Substitutions in a minibinder directed at dodecin

The target was dodecin from Acetobacteraceae, a small flavin-binding protein. Its binding site comprised an exposed strand edge, an adjacent helix and part of the neighboring sheet.

Target sequence: MEDEVVYRRTDLVGSSKKSVSDAIETAIGRAAKTLRHIEWFEVGEIRGRVQDGKVAQYQVSIKVGFRVEA

Starting binder, 77 residues: SSEFLEFLKEQVEELKEADDGDDYLIIIPSPEDVEEEYREYLEIYYEIVKEFAENMGPLKDLVEELEELVELVEAAQ

The predicted pose of the binder on its target:
Amino acid sequence: MEDEVVYRRTDLVGSSKKSVSDAIETAIGRAAKTLRHIEWFEVGEIRGRVQDGKVAQYQVSIKVGFRVEA
Amino acid sequence: SSEFLEFLKEQVEELKEADDGDDYLIIIPSPEDVEEEYREYLEIYYEIVKEFAENMGPLKDLVEELEELVELVEAAQ
């Protein structure tokens, strides 16, 4: 039986029409469907599309840390 | 097919499904997660995604460039 635990990192770029917080939460939530045991995140860049003087889209890059079971 | 090629195809399919919305997710694999013989293509993937993100480009253009990368990787097998 193997007890080995491996920690890894992956970068994500996510978006949201609502807010930076929603972009982060949604990106992590969708990534969690394929990446198990996500434990932390770090925000990189925050960008947005502006249309007619209003923010139309938030884009966020994040790094997530997760545990991989061997 | 390779694990990297399958990743690329899945990424393209998911981005196409976001066609009617502006919300998307792009996964950027670490070099350690990609077969060594495909790491030069991973560098191309990085550049495609970086330019898309930095320019706030259209999602359709990103999909088109990634489809071309899929073809390039398929031709190399």

All structures and outcomes were in silico predictions from a model, and none was measured. In the starting complex, binder residues 24 to 28 paired through their backbone with the target strand running from Asp11 to Ser15. Binder Leu25 faced the target helix, and binder Met56 lay against target Arg47, Gly48, Arg49 and Gln59. Each mutant was built on and compared with the best design so far, the incumbent. Substitutions always refer to the binder.

Changing tyrosine 24 to serine together with glycine 57 to tyrosine was predicted to weaken binding greatly. Tyr24, on the pairing strand, had rested on target Val13 and Ser15 and hydrogen-bonded to Gln59, while the backbone of loop residue Gly57 had bonded to target Arg49. The model could not place this mutant reliably, so neither new contacts nor individual effects could be assigned.

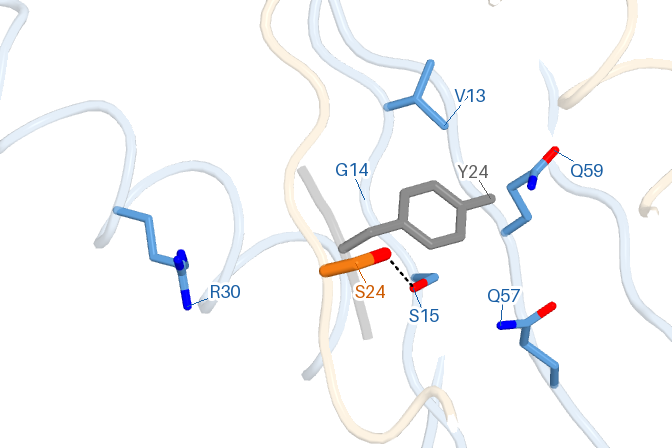
Tyrosine 24 to serine near target Val13, Ser15 and Gln59, with the old side chain gray, the new one orange and target residues blue. Here and below, any dashes link polar atoms that lie close in one sampled model; the discussion ignores those that don't recur across predictions.

Substituting glutamate 54 to phenylalanine in the second helix lowered predicted affinity. The glutamate had only grazed target Arg47, whereas the mutant bonded to it through the backbone at positions 53 and 54. These contacts did not explain the loss, although removing a negative charge near an arginine may have contributed.

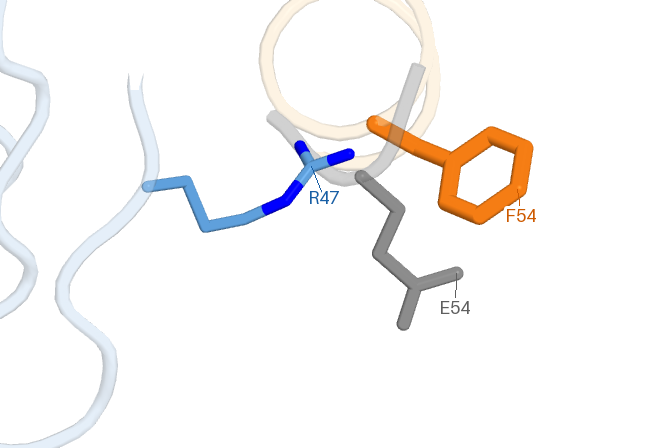
Glutamate 54 to phenylalanine beside target Arg47.

Leucine 25 to valine was expected to enhance affinity, and this mutant became the incumbent. The leucine had touched target Leu12, Ala27, Arg30 and Ala31; the valine sat against Thr26, Ala27 and Arg30. Target Arg30 also gained a salt bridge with binder Glu10 and packing from binder Glu14 and Ile27. A shorter, beta-branched side chain suits a strand and may have let the binder settle closer to the helix.

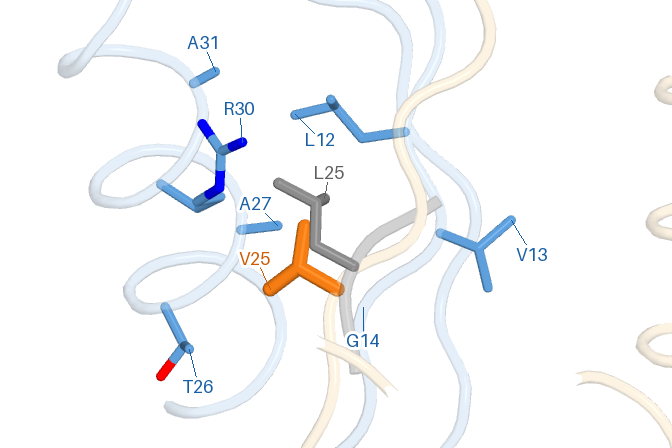
Valine in place of leucine 25, among target Leu12, Thr26, Ala27, Arg30 and Ala31.

Predicted affinity was much lower after changing isoleucine 28 to glycine. The isoleucine had packed against target Asp11 and paired with its backbone. In the mutant the binder shifted, the glycine bonded to target Thr34 instead, and binder Glu10 lost its salt bridge to target Arg30. Glycine's flexibility and lack of a side chain probably loosened this end of the strand.

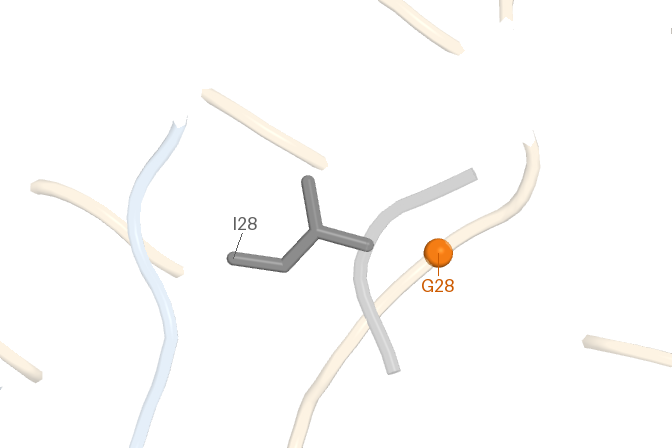
Isoleucine 28 to glycine, with the old binder overlaid on the new pose and no target residue near enough to draw.

Combining isoleucine 26 to serine with glutamate 54 to leucine was expected to reduce affinity sharply. Ser26 kept the backbone pairing with target Val13 but no longer packed on it. Leu54 gained contact with target Arg47 and Gly48, while binder Glu10 again lost its salt bridge. Either the smaller, polar strand residue or the missing charge at 54 could have been responsible.

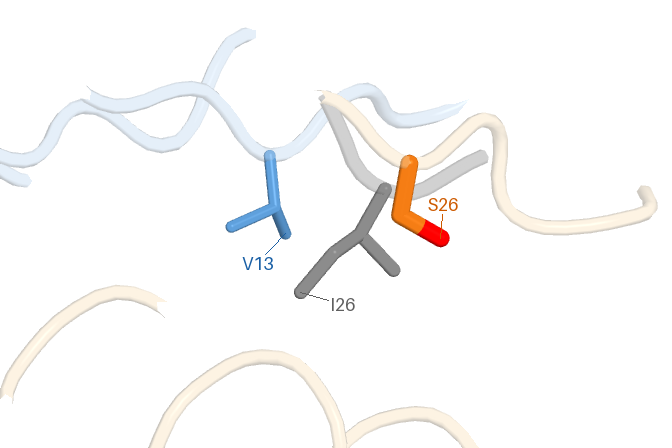
Isoleucine 26 to serine next to target Val13.

With aspartate 23 to arginine, at the start of the strand, predicted affinity was higher, and the substitution was kept. The aspartate had touched target Ser15, Ser16 and Lys17 but lay near the like charge of target Asp22. The arginine formed a salt bridge with that residue and packed on target Thr26, and the preceding binder loop gained bonds to target Lys17. Turning repulsion into attraction apparently outweighed the arginine's proximity to target Lys18.

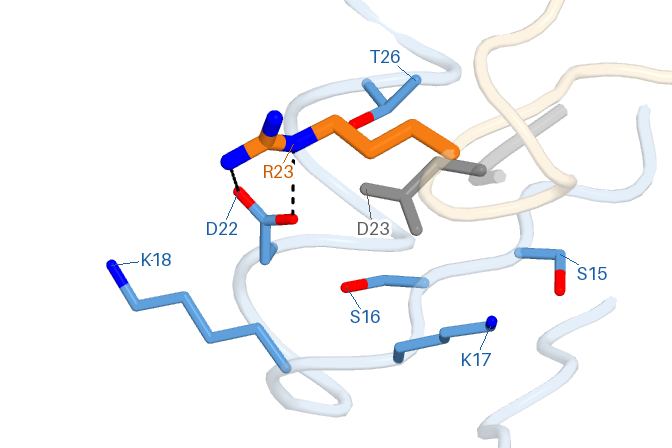
Aspartate 23 to arginine, with target Ser15, Ser16, Lys17, Lys18, Asp22 and Thr26.

Valine 25 to methionine was predicted to weaken binding. The methionine reached target Ala31 but gave up the valine's contacts with Leu12 and Thr26, and binder Asp22 lost its backbone pairing and salt bridge with target Lys17. Together with the leucine result, this suggested that the space beside the helix suited a compact side chain.

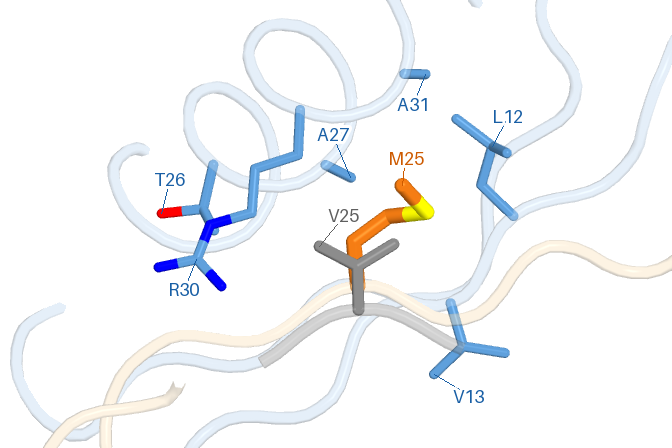
Valine 25 to methionine amid target Leu12, Thr26, Ala27, Arg30 and Ala31.

In the loop after the strand, aspartate 33 to phenylalanine was expected to reduce affinity. A salt bridge with target Arg8 gave way to simple packing, which seemed a poor substitute for a complementary charge.

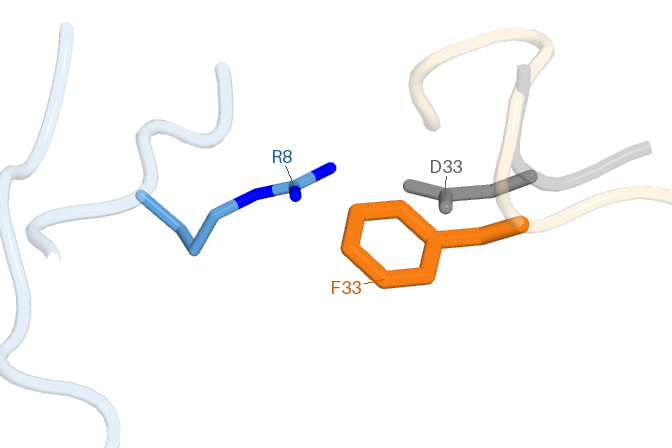
Aspartate 33 to phenylalanine beside target Arg8.

The mutant carrying tyrosine 24 to asparagine and methionine 56 to proline had far lower predicted affinity. Asn24 preserved the hydrogen bonds to target Ser15 without the ring's packing, and Pro56 lost contact with target Gly48. Bonds from other binder residues to target Lys17, Arg47 and Gln57 also disappeared. Reduced packing or a stiffer loop may have mattered, but the two effects were not separated.

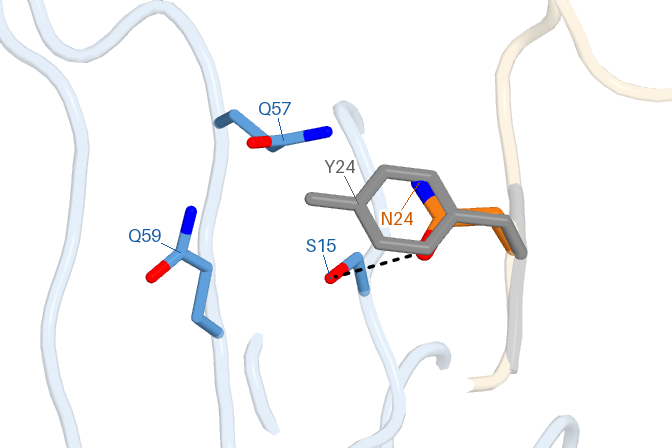
Tyrosine 24 to asparagine near target Ser15, Gln57 and Gln59.

Methionine 56 to phenylalanine left predicted affinity essentially unchanged and was not adopted. The ring covered target Gly48, Arg49 and Gln59 as the methionine had, and also reached Arg47. This surface appeared to accept either large hydrophobic residue.

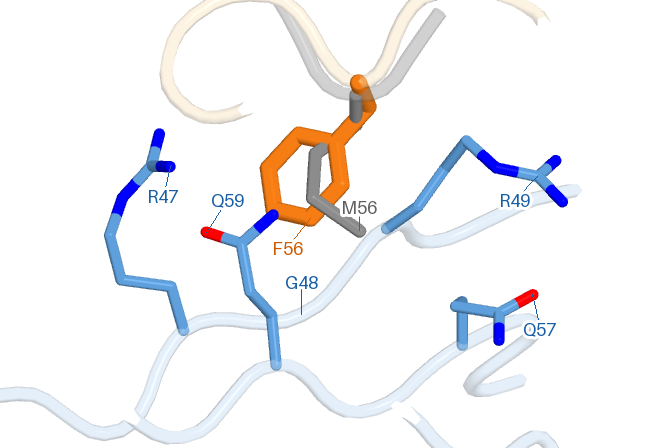
Methionine 56 to phenylalanine against target Arg47, Gly48, Arg49 and Gln59.

Aspartate 22 to glutamate, paired with alanine 53 to valine, was predicted to strengthen binding, and both entered the incumbent. In the loop, Glu22 retained backbone pairing with target Lys17 but lost the salt bridge. In the second helix, Val53 kept its backbone bond to target Arg47 and added packing on Val13 and Gln59. Binder Arg23 also no longer lay close to target Lys18. Better packing and less repulsion were plausible causes, though neither substitution was tested alone.

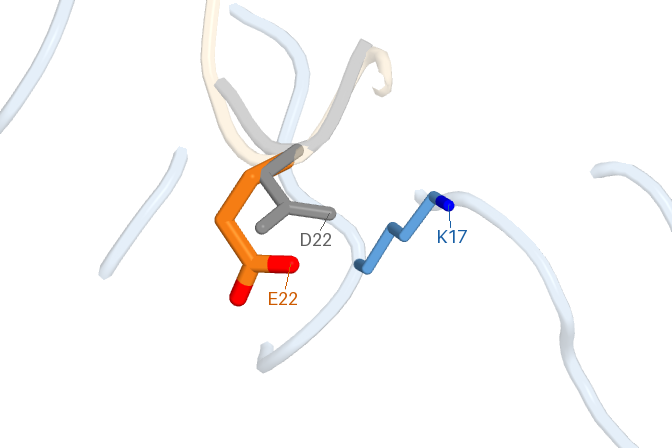
Aspartate 22 to glutamate beside target Lys17.

A large drop in predicted affinity followed arginine 23 to methionine. The methionine packed on target Ser16 and Thr26 but could not form the salt bridge with target Asp22, suggesting that a long side chain was insufficient without the charge.

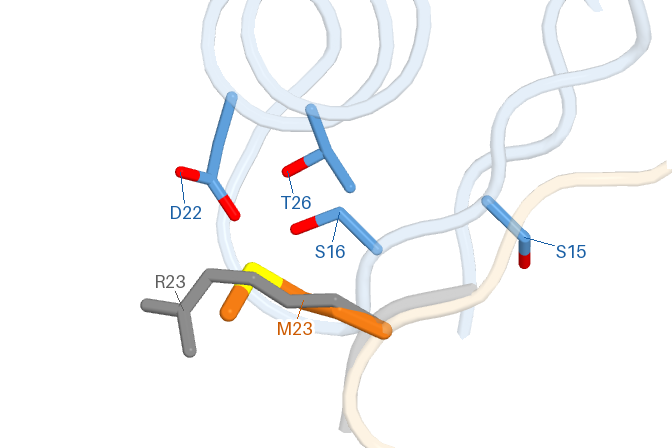
Arginine 23 to methionine, with target Ser15, Ser16, Asp22 and Thr26.

Aspartate 20 to histidine made little difference to predicted binding, and the incumbent stood. This loop position bonded to target Lys17 through its backbone in both designs, which probably made the side chain unimportant.

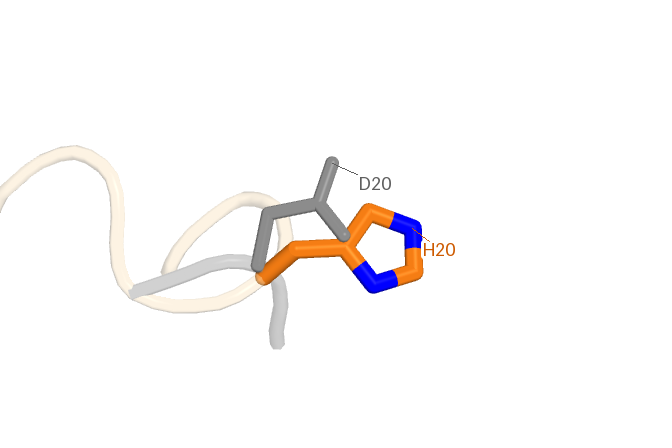
Aspartate 20 to histidine, with no target residue within drawing range.

Predicted affinity fell when glutamate 14 to tryptophan was combined with isoleucine 28 to lysine. Trp14, in the first helix, still packed on target Arg30 but lacked the salt bridge, and binder Val25 and Ile27 lost some of their packing. Lys28 kept both kinds of contact with target Asp11. The lost charge pair was a plausible cause, but the lysine could not be excluded.

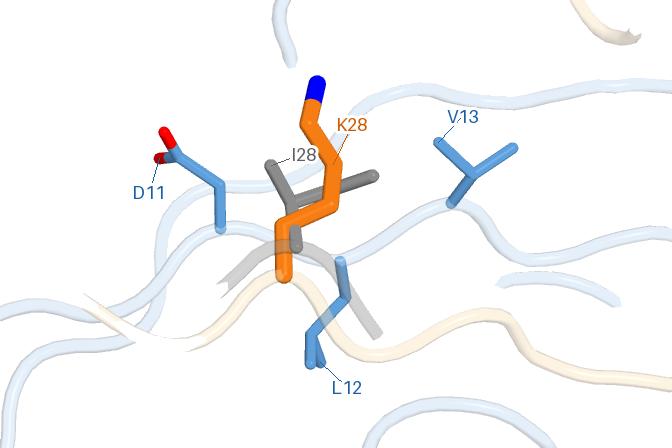
Isoleucine 28 to lysine near target Asp11, Leu12 and Val13.

Valine 53 to threonine with proline 58 to aspartate was expected to leave affinity about the same, and neither was retained. Threonine, similar in shape to valine, still packed on target Val13 and Gln59, although the backbone bonds from positions 53 and 54 to target Arg47 were lost. Asp58 only brushed target Arg49, from a loop position that had made no stable contact.

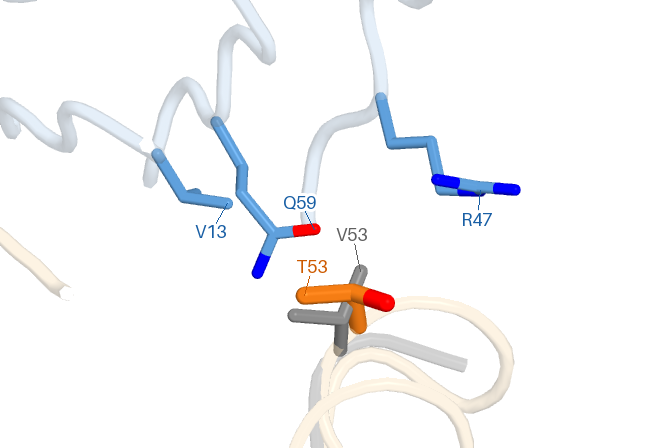
Valine 53 to threonine among target Val13, Arg47 and Gln59.

Glutamate 10 to glutamine plus phenylalanine 52 to tyrosine gave similar predicted affinity and did not displace the incumbent. Gln10, in the first helix, lost the salt bridge to target Arg30, while position 52, in the second, remained in marginal contact with target Gln59. The bridge seemed dispensable, perhaps because binder Glu14 still engaged the same arginine.

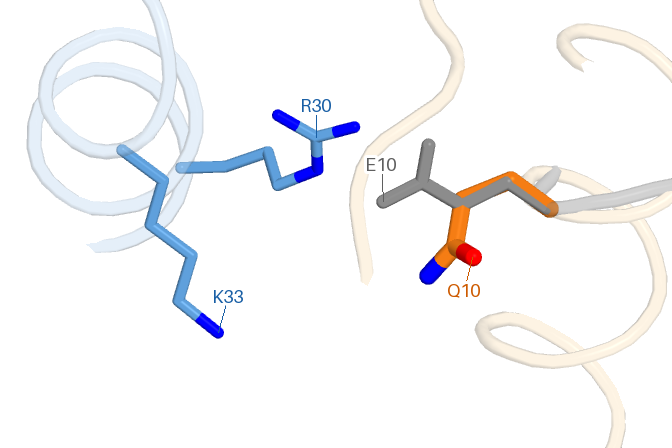
Glutamate 10 to glutamine near target Arg30 and Lys33.

Arginine 23 to phenylalanine was predicted to weaken binding severely. Like methionine, the ring touched target Ser16 and Thr26 and left target Asp22 without its salt bridge; binder Val25 also lost contact with target Leu12. This again pointed to the value of a positive charge here.

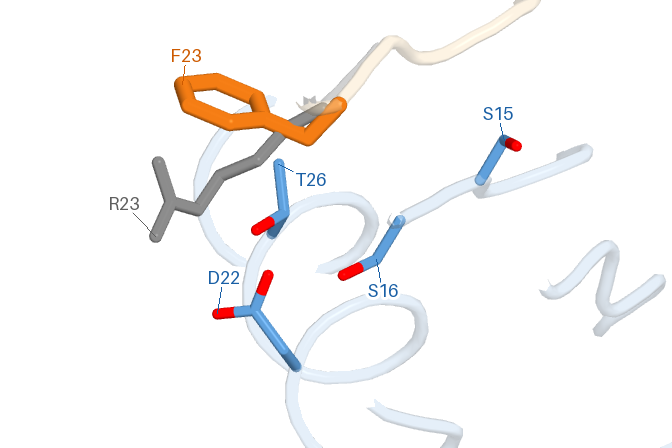
Arginine 23 to phenylalanine, with target Ser15, Ser16, Asp22 and Thr26.

The best design overall therefore carried Glu22, Arg23, Val25 and Val53. Its interface was modelled with confidence, and its predicted affinity was far higher than that of the starting binder.

Final sequence: SSEFLEFLKEQVEELKEADDGERYVIIIPSPEDVEEEYREYLEIYYEIVKEFVENMGPLKDLVEELEELVELVEAAQ

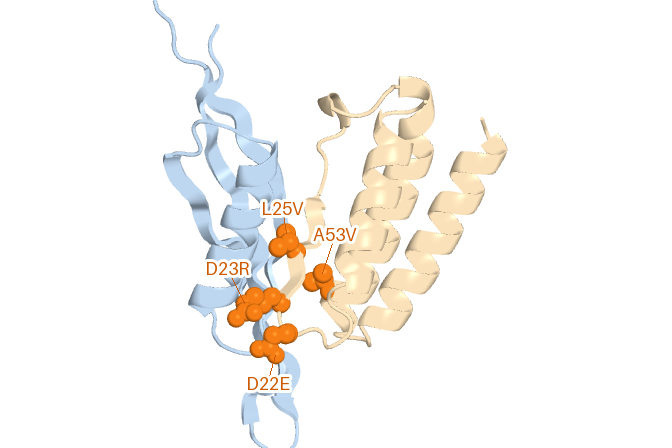
The whole final complex, with the target pale blue, the binder pale orange and side chains that differ from the start shown as orange spheres.

The predictions favored a binder strand paired with target Asp11, Val13 and Ser15, carrying arginine at 23 against target Asp22 and a compact valine at 25 against the helix. They also favored an acidic residue at 33 for target Arg8 and glutamate at 54 near target Arg47, and accepted methionine or phenylalanine at 56. Evidence from paired substitutions, which was less certain, supported keeping Tyr24, Ile26 and Glu14, with a valine-sized residue at 53 over target Val13 and Gln59. Positions 10, 20, 52 and 58 tolerated the changes tried. The choices to avoid were acidic or hydrophobic residues at 23, longer side chains at 25, glycine at 28, phenylalanine at 33 or 54, and probably small polar residues at 24 and 26.